The target was a bacterial N-acetyltransferase with the sequence: MGVEIRPAVNSDIPELARMVGEMAAYHESIDERVRFDWKEIRAASRWLKLVLERDHHAVWVADHGEGILVGYLWVHLRRLREGYQPPIVGYISHAVLEEHWRGKGLMRQMLDAAYDWFRAKGVDVVTLGVNHRNWGGSAAWYRLGFQDWSHERRLELKPKP

The starting design was an 88-residue minibinder: MAEQFDKVMKEAFRRIKKVVKKLRKLLEKGKLSEEIIHDELEDEFRKIKRVIERKLKGPGRYIALMLVSNFVNDNIMDVVEELEEAQK

Modelled complex:
């Protein structure tokens, strides 16, 4: 396979910024070939570094060799509002793996590392954002052992007469 | 685009840090609660979100929203920890 799962290091930041930018283009555009230029990557790298250097965050990368990344897993801690139990949960912000590398257990390896990190932080509940428009990823998360934890309540207001 | 992104991010971070300073002053006076921490930071994030959505488009908007949201979460975590330590 030749892909190493490892914690991200500072030298990975520009490659991570590129991958985050490509994912952002995917979410905001039909044409996924729209890319950041070097000025945009550099700007995103600076702000990404500021966020990721906080000890509430962790990133693992799938390194295909010499820092050429084919995927990453970005997680952090989240404080829930007073009254929720548990008050602090783990949160999966991004889970990205290039298509050619899916189905080979790489995401599971990154998740296993993240679970150890969460346990070391005293966290035993891991959540991710619910967006049922992306629930094709929901099937993958279900196979990884995630369950629905909460459901958003939704009321569509009718126009007043 | 890169210049506008930096301007928006700098302003967003500045506004959040200003709220954090306000919260820390409340802590010193014994007037801070966890509810106030969430309300103040989440209210400011909603205002910043509108600025981001107005001034940025495409991938830059997505990235700015994501990064600012994470920074807000980090500051909630930080200030709640400070409150809990002060209550020991």
């Amino acid at each position: 396979m030749g892909v190493e799962i490892r914690p991200a290091v500072n030298s990975d930041i520009p490659e991570l910024a590129r991958m985050v930018g490509e994912m952002a283009a995917y979410h905001e555009s039909i044409d996924e070939r729209v890319r950041f230029d070097w000025k945009e990557i550099r700007a995103a790298s600076r702000w990404l570094k500021l966020v990721l250097e906080r000890d509430h965050h962790a990133v693992w990368v799938a390194d295909h060799g010499e820092g050429i990344l084919v995927g990453y897993l970005w997680v952090h801690l989240r404080r829930l509002r007073e009254g929720y139990q548990p008050p602090i949960v783990g949160y999966i912000s991004h889970a990205v793996l290039e298509e050619h590398w899916r189905g080979k257990g790489l995401m599971r390896q990154m998740l296993d590392a993240a679970y150890d990190w969460f346990r070391a932080k005293g966290v035993d509940v891991v959540t991710l954002g619910v967006n049922h428009r992306n629930w094709g990823g929901s099937a993958a998360w279900y196979r990884l052992g995630f369950q629905d934890w909460s459901h958003e309540r939704r009321l569509e207001l009718k126009p007043k007469p | 685009m890169a210049e506008q992104f930096d301007k928006v991010m700098k302003e967003a971070f500045r506004r959040i840090k200003k709220v954090v300073k306000k919260l820390r002053k409340l802590l010193e006076k014994g007037k801070l609660s966890e509810e106030i921490i969430h309300d103040e930071l989440e209210d400011e994030f909603r205002k910043i979100k509108r600025v981001i959505e107005r001034k940025l488009k495409g991938p830059g908007r997505y990235i700015a929203l994501m990064l600012v949201s994470n920074f807000v979460n980090d500051n909630i975590m930080d200030v709640v920890e400070e409150l809990e330590e002060a209550q020991k």

All structures and outcomes were computed rather than measured, with each design assessed at its predicted interface.

Trial 1 made the replacements Asp6→Asn + Met9→Glu in binder helix 1. Asp6 had formed a salt bridge with target Arg46 and a hydrogen bond to target Trp47, against which Met9 also rested. The modelled interaction became much weaker, with no reliable binding pose. Removing the charge pair and placing an acid against the indole ring could both have contributed.

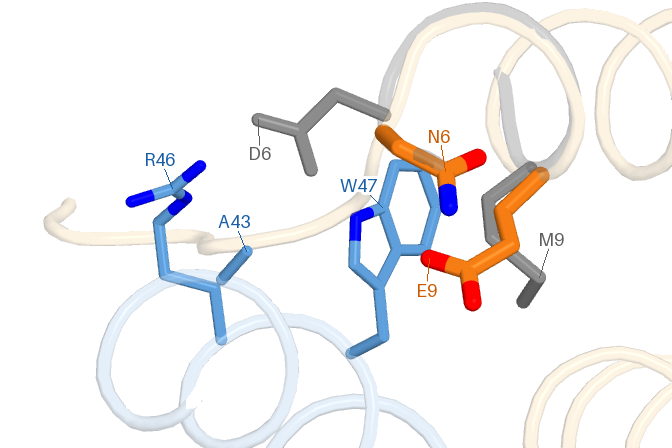
Asp6→Asn + Met9→Glu near target Arg46 and Trp47, with old side chains gray, new ones orange and target residues blue. Here and below, any dashes link polar atoms that lie close in one sampled model; the text follows the consensus of the predictions, so the two can differ.

Trial 2 combined Lys10→Asn + Glu34→Asp + Asp74→Ala + Glu84→Trp, spanning all three helices. Lys10 had lain against target Trp47, both glutamates had paired with target Arg79, and Asp74 had touched target Arg54 and hydrogen-bonded to His57. Predicted binding fell sharply. The variant could not be placed reliably, perhaps because one partner of Arg79 was shortened and the other lost its charge.

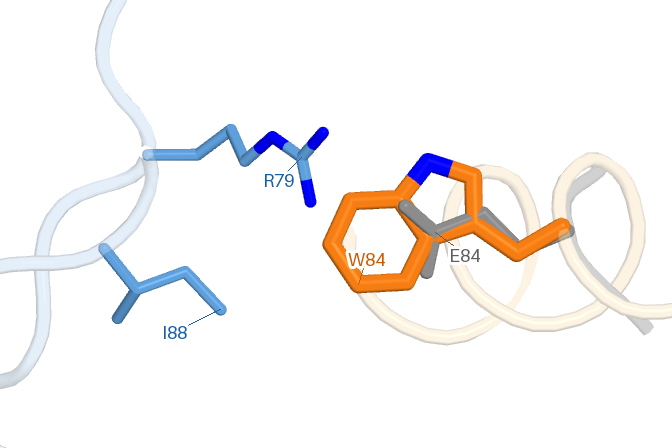
Glu84→Trp beside target Arg79 and Ile88.

Trial 3 altered helix 3 with Pro59→Leu + Gly60→Asp + Phe71→Arg + Asp78→Asn. Pro59 had nestled against target Ala24, Ala25 and Phe36, and Gly60 had grazed that phenylalanine. Phe71 had brushed target Arg54, the salt-bridge partner of Asp78. The set was predicted to diminish binding greatly and left the pose uncertain. Crowding near Phe36 and a less favorable charge balance around Arg54 were plausible causes.

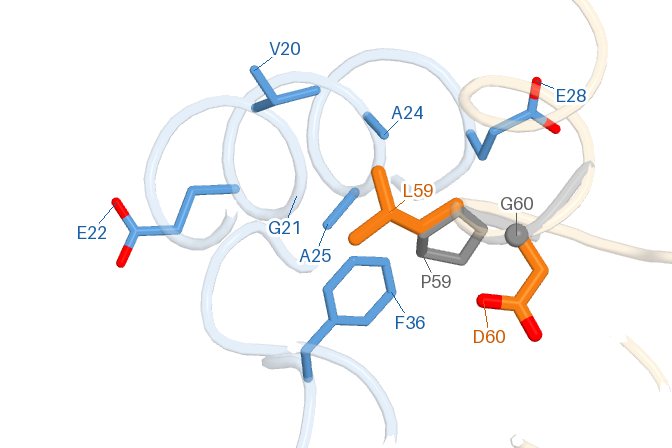
Pro59→Leu + Gly60→Asp near target Ala24, Ala25 and Phe36.

Trial 4 introduced His38→Phe + Lys49→Glu in helix 2 and Gly60→Ser + Met77→Leu in helix 3. His38 had touched target Arg79 and Arg81, Lys49 had no consistent partner, and Gly60 had skimmed target Phe36. Met77 had sat among target His56, Leu77, Arg78, Arg79 and Ile88. The modelled interaction got stronger, and this variant became the current lead.

Phe38 additionally reached target Leu80, Ser60 lightly touched target Phe36 and Glu40, and Glu49 remained unengaged. Binder Leu77 kept the methionine's contacts except Arg78. Elsewhere, Pro59 reached target Ile30, Asp74 gained a salt bridge with target Arg54, and Asp78 hydrogen-bonded to target His56. Better nonpolar packing and the added polar contacts may have helped, but no replacement could be credited alone.

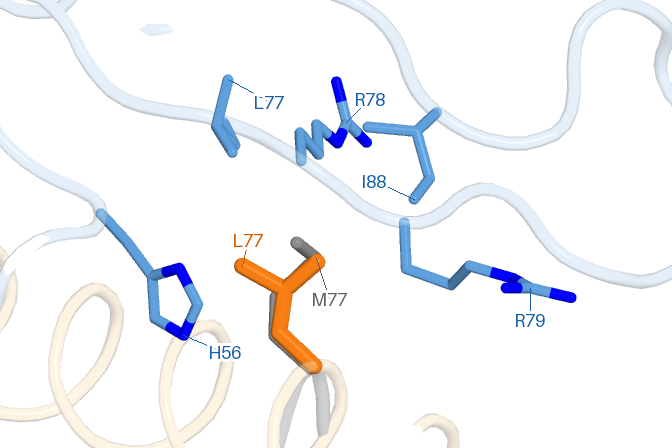
Met77→Leu among target His56, Leu77, Arg78, Arg79 and Ile88.

Trial 5 applied Phe5→Val + Tyr62→Ser to the current lead. Phe5 had covered target Ala43 and Trp47, while Tyr62, in helix 3, had spanned target Met23, Ala24, His27 and Glu28. A much weaker modelled interaction followed, without a dependable pose. The smaller side chains probably left both surfaces poorly covered.

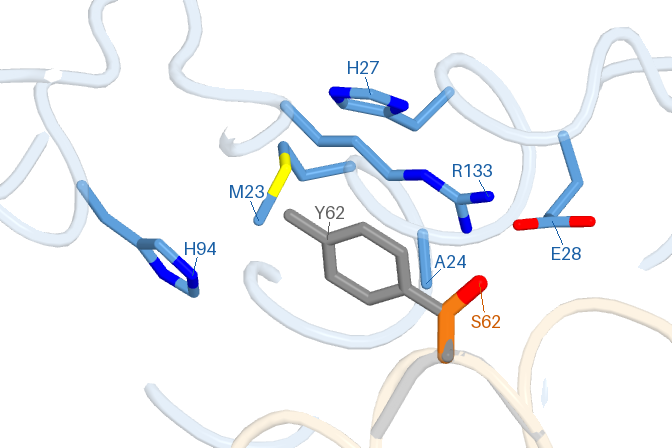
Tyr62→Ser near target Met23, Ala24, His27 and Glu28.

Trial 6 tested Asp6→Phe + Asp39→Arg. Asp6 had engaged target Arg46 and Trp47, and Asp39, in helix 2, had paired with target Arg81. The replacements were predicted to diminish binding severely, and no clear pose emerged. Neither new residue could pair with an arginine, and binder Arg39 would likely have repelled target Arg81.

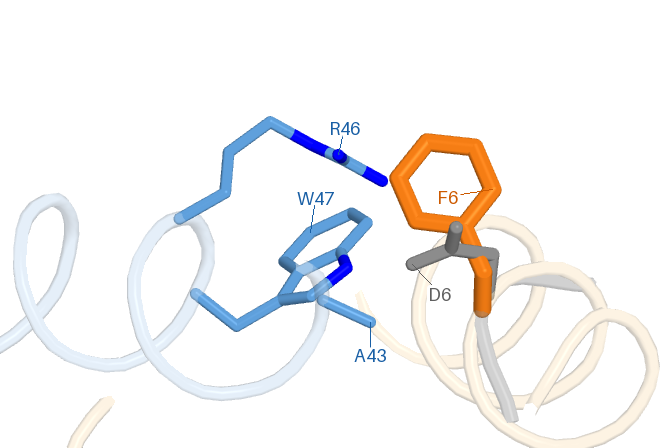
Asp6→Phe beside target Arg46 and Trp47.

In trial 7, the replacements were Glu42→Ile + Asn70→Asp. Glu42, in helix 2, had formed a salt bridge with target Arg81. Asn70, in helix 3, had touched target His57 and hydrogen-bonded to His76. The modelled interaction weakened greatly and the pose became uncertain. Isoleucine could not keep the salt bridge, while aspartate lacked the amide hydrogen-bond donor that may have suited His76.

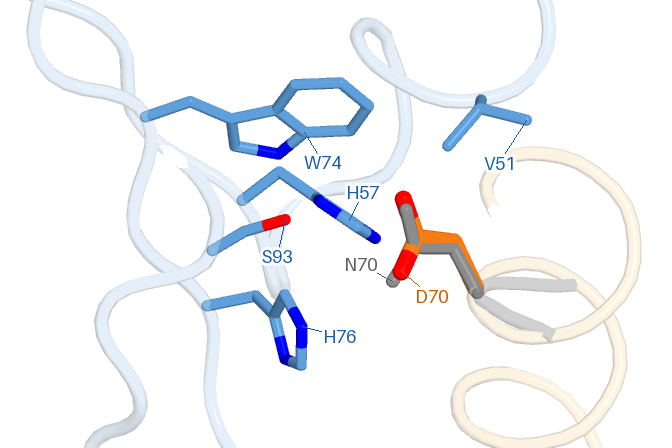
Asn70→Asp near target His57 and His76.

Trial 8 paired Phe13→Tyr with Glu34→Gly. Phe13, in helix 1, had rested on target Trp47. Glu34 had paired with target Arg79, though close to the target's similarly charged Glu82. Predicted binding dropped steeply, with no credible pose. Any relief from Glu82 may have been outweighed by the lost salt bridge, a looser helix 2 or the new hydroxyl near Trp47.

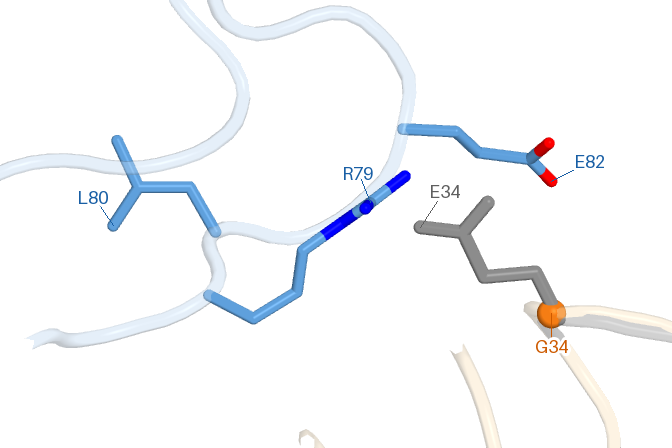
Glu34→Gly near target Arg79 and Glu82.

Trial 9 made Ala2→Asp + Tyr62→Glu. Ala2, at the start of helix 1, had touched target Lys39, and Tyr62 had covered target Met23, Ala24, His27 and Glu28. The modelled interaction was far weaker. Asp2 only grazed target Lys39 and Arg42, and Glu62 retained just Ala24. Pro59 also lost target Ile30, and Asp78 lost its hydrogen bond to target His56. Reduced aromatic coverage, with an acid introduced near Glu28, was a likely contributor.

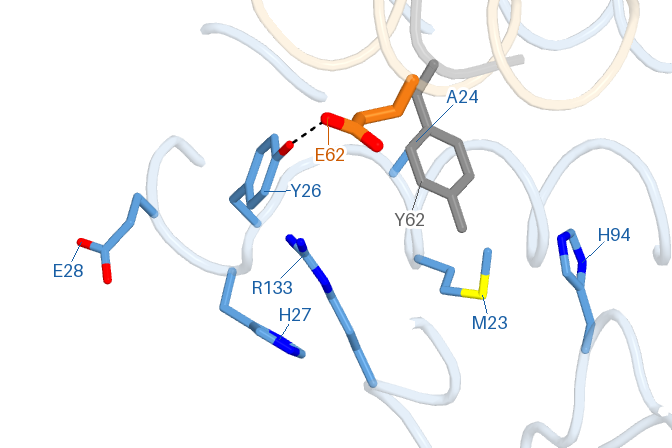
Tyr62→Glu near target Met23, Ala24, His27 and Glu28.

Trial 10 changed helix 3 through Pro59→Lys + Tyr62→Phe + Asn70→Phe + Asn73→Asp. Pro59 and Tyr62 had shared the target surface around Ala24. Asn70 had hydrogen-bonded to target His76, and Asn73 to the backbone of target Leu77. These changes were predicted to diminish binding heavily, and the variant had no reliable placement. Disrupted hydrogen bonds or the long, charged lysine could have been responsible, so the value of the tyrosine hydroxyl remained unknown.

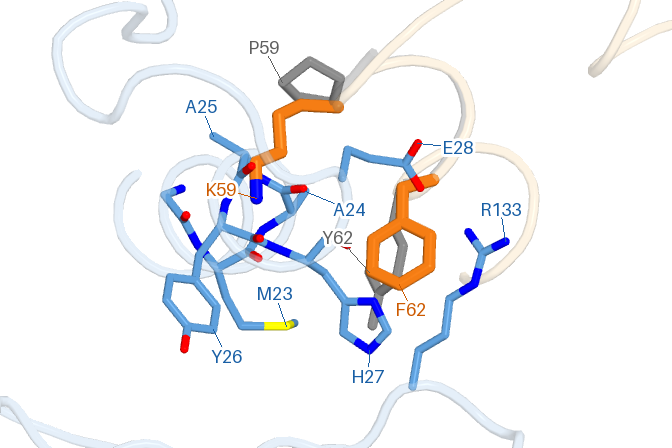
Tyr62→Phe + Pro59→Lys near target Met23, Ala24, Ala25 and His27.

Trial 11 combined Phe5→Tyr + Met9→Phe + Glu35→Lys + Asn75→Glu. Phe5 and Met9 had both leaned on target Trp47, whereas Glu35 and Asn75 had only brushed target Arg81 and Arg54, respectively. The result was a much weaker modelled interaction and an unresolved pose. Larger side chains may have crowded Trp47, and Lys35 brought positive charge toward Arg81.

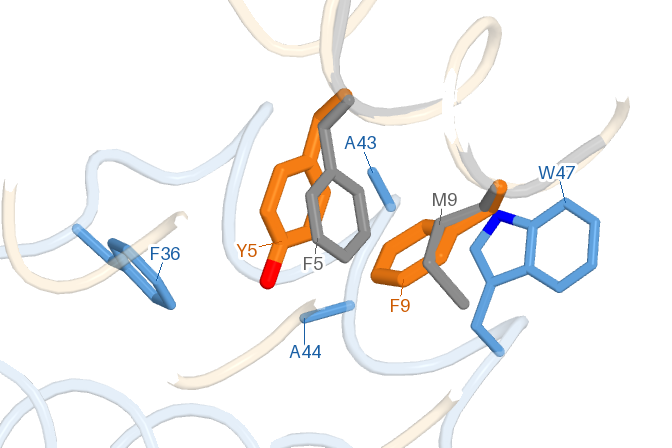
Phe5→Tyr + Met9→Phe beside target Ala43 and Trp47.

Trial 12 made Ile63→Val + Glu81→Gln, both in helix 3. Ile63 had contacted target Val20, Ala24 and Phe36, while binder Glu81 had no persistent target contact. The pair was predicted to boost binding and became the current lead, retaining the replacements from trial 4. Val63 kept Val20 and Phe36 but lost Ala24, Gln81 stayed unengaged, and Pro59 gained target Val34. The smaller valine may have let the helix settle differently, although the contacts did not clearly explain the gain or exclude a role for Gln81.

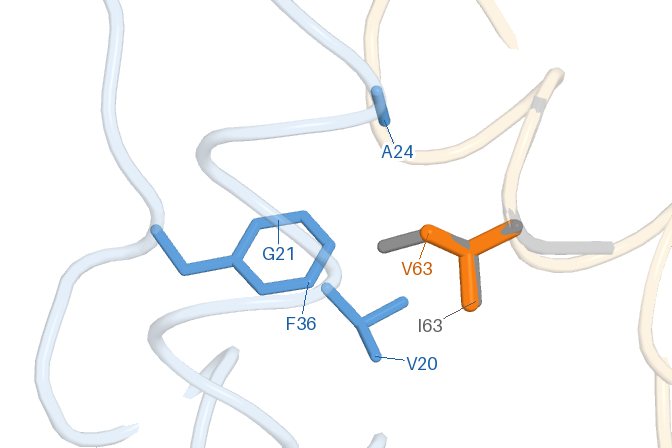
Ile63→Val beside target Val20, Ala24 and Phe36.

Trial 13 applied Glu34→Lys + Phe38→Tyr + Ser60→Asn + Asp74→Gln to this lead. Glu34 had paired with target Arg79, Phe38 had covered target Arg79 through Arg81, and Ser60 had skimmed target Phe36 and Glu40. Asp74 had formed a salt bridge with target Arg54 and a hydrogen bond to His57. The modelled interaction became far weaker, without a trustworthy pose. Reversing one charge and removing another, both facing arginines, probably contributed.

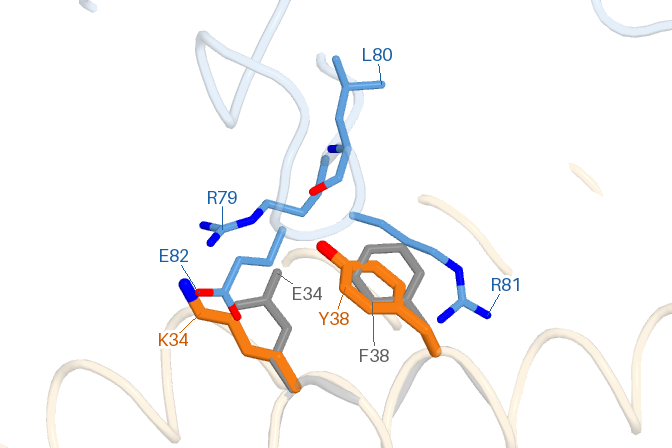
Phe38→Tyr + Glu34→Lys near target Arg79, Leu80, Arg81 and Glu82.

Trial 14 tested Phe13→Tyr + Lys29→Glu in helix 1. Phe13 had lain against target Trp47, and Lys29 had no regular target partner. Predicted binding declined sharply and the pose was uncertain. Together with trial 8, this suggested that a hydroxyl fitted poorly at this nonpolar site, though neither trial isolated it.

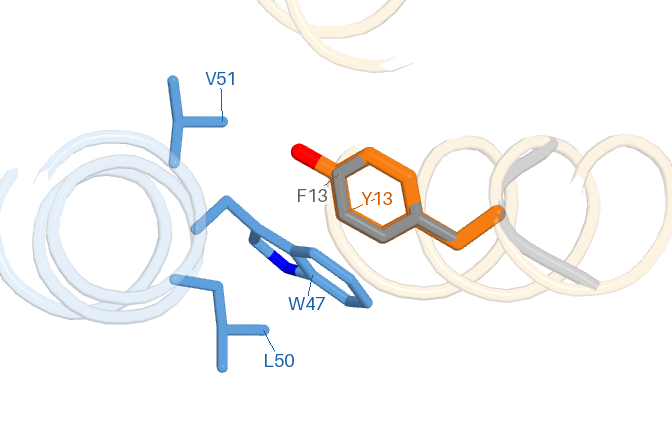
Phe13→Tyr near target Trp47, Leu50 and Val51.

Trial 15 introduced Phe38→Tyr + Asn73→Glu. Phe38 had rested along target Arg79, Leu80 and Arg81, and Asn73 had hydrogen-bonded to the backbone of target Leu77. The modelled interaction again weakened greatly, with no clear pose. Glutamate, like aspartate in trial 10, may have been unable to reproduce the amide's backbone bond, but the tyrosine could also have interfered.

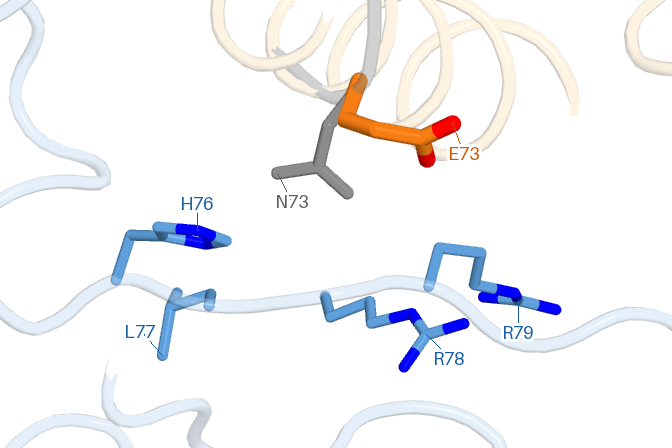
Asn73→Glu near target His76, Leu77 and Arg78.

Trial 16 comprised Glu34→Asp + Glu42→Trp + Leu67→Val + Glu84→Asp. Glu34 and Glu84 had paired with target Arg79, and Glu42 with target Arg81. Leu67, in helix 3, had contacted target Trp47, Leu48 and Val51. A large loss of binding was predicted, and no dependable pose remained. The aspartates kept their charge but may have lacked reach, tryptophan could not form a salt bridge, and valine may have underfilled the nonpolar patch.

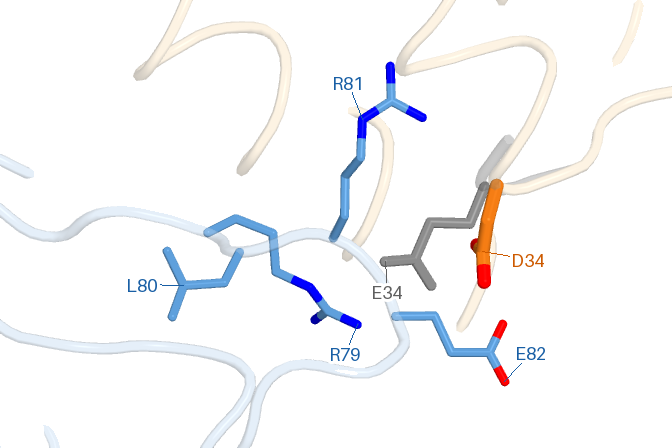
Glu34→Asp near target Arg79 and Glu82.

Trial 17 combined Phe38→Trp + Tyr62→Asn + Met66→Gln + Glu84→Tyr. Phe38 and Glu84 had both engaged target Arg79. Tyr62 had covered target Met23, Ala24 and His27, and Met66 had touched target Trp74 and His94. The modelled interaction was much weaker and could not be assigned a reliable pose. Poorer nonpolar packing by helix 3, a missing salt bridge and the bulkier ring were all possible causes.

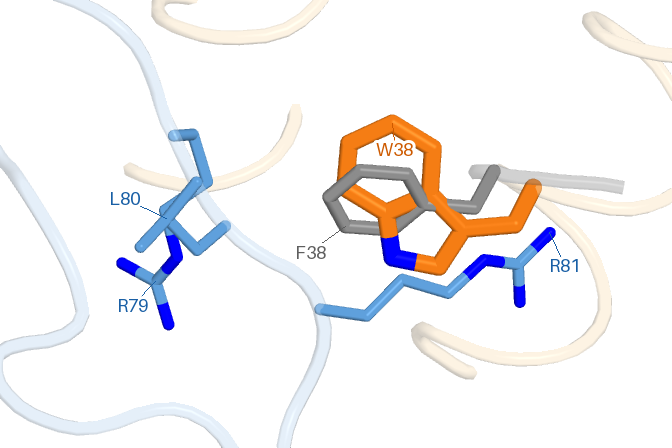
Phe38→Trp beside target Arg79, Leu80 and Arg81.

Trial 18 made the neighboring replacements Tyr62→Ser + Val63→Trp. Tyr62 had lain across target Met23, Ala24 and His27, and Val63 against target Val20 and Phe36. They were predicted to diminish binding greatly, leaving no convincing pose. Serine probably uncovered one surface, while tryptophan may have overfilled a site that had accommodated isoleucine and valine.

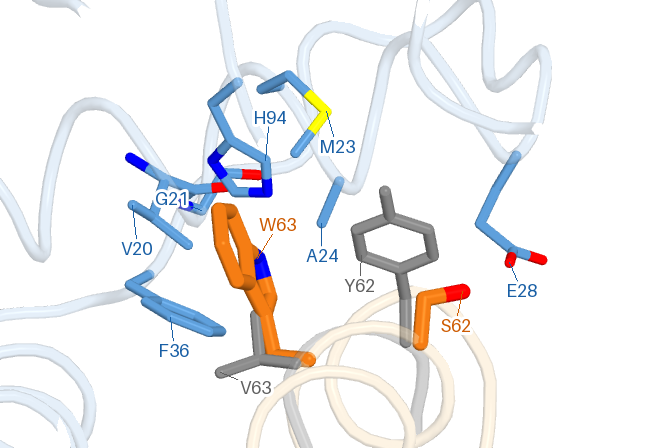
Val63→Trp + Tyr62→Ser near target Val20, Met23, Ala24 and Phe36.

The best design came from trial 12 and carried His38→Phe + Lys49→Glu + Gly60→Ser + Ile63→Val + Met77→Leu + Glu81→Gln. Its modelled interaction was stronger than that of the starting design, and its interface was predicted with confidence.

Its sequence was: MAEQFDKVMKEAFRRIKKVVKKLRKLLEKGKLSEEIIFDELEDEFRKIERVIERKLKGPSRYVALMLVSNFVNDNILDVVQELEEAQK

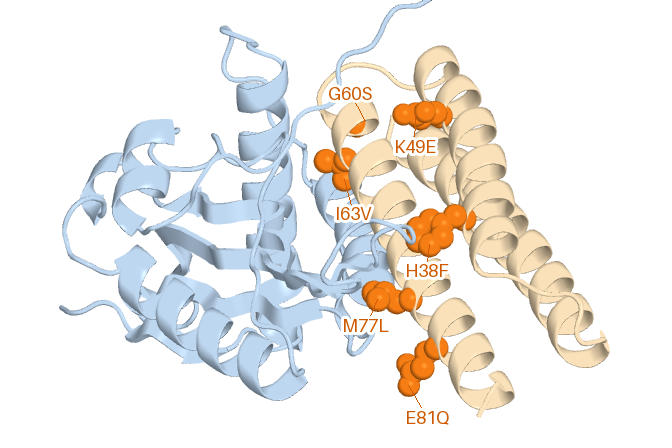
The final complex, with the target pale blue, the binder pale orange and side chains differing from the start shown as orange spheres.

Because every trial changed several residues, individual preferences remained inferences. The predictions favored surrounding target Trp47 with binder Phe5, Met9, Phe13 and Leu67. They also favored Tyr62 over target Met23 and His27, Met66 against target Trp74, and compact Pro59, Ser60 and Val63 near target Phe36. Nonpolar Phe38 and binder Leu77 suited the stretch around target Arg79.

The target's arginines were best met by acids: binder Asp6 for Arg46, Asp74 and Asp78 for Arg54, Glu34 and Glu84 for Arg79, and Asp39 and Glu42 for Arg81. Binder Arg61 supplied the opposite pairing with target Glu28, while the neutral amides of Asn70 and Asn73 suited target His76 and the Leu77 backbone. The predictions disfavored combinations that removed, shortened or reversed those acids, charged the asparagines, shrank Tyr62, added bulk near target Phe36, or put tyrosine in place of the binder's contacting phenylalanines.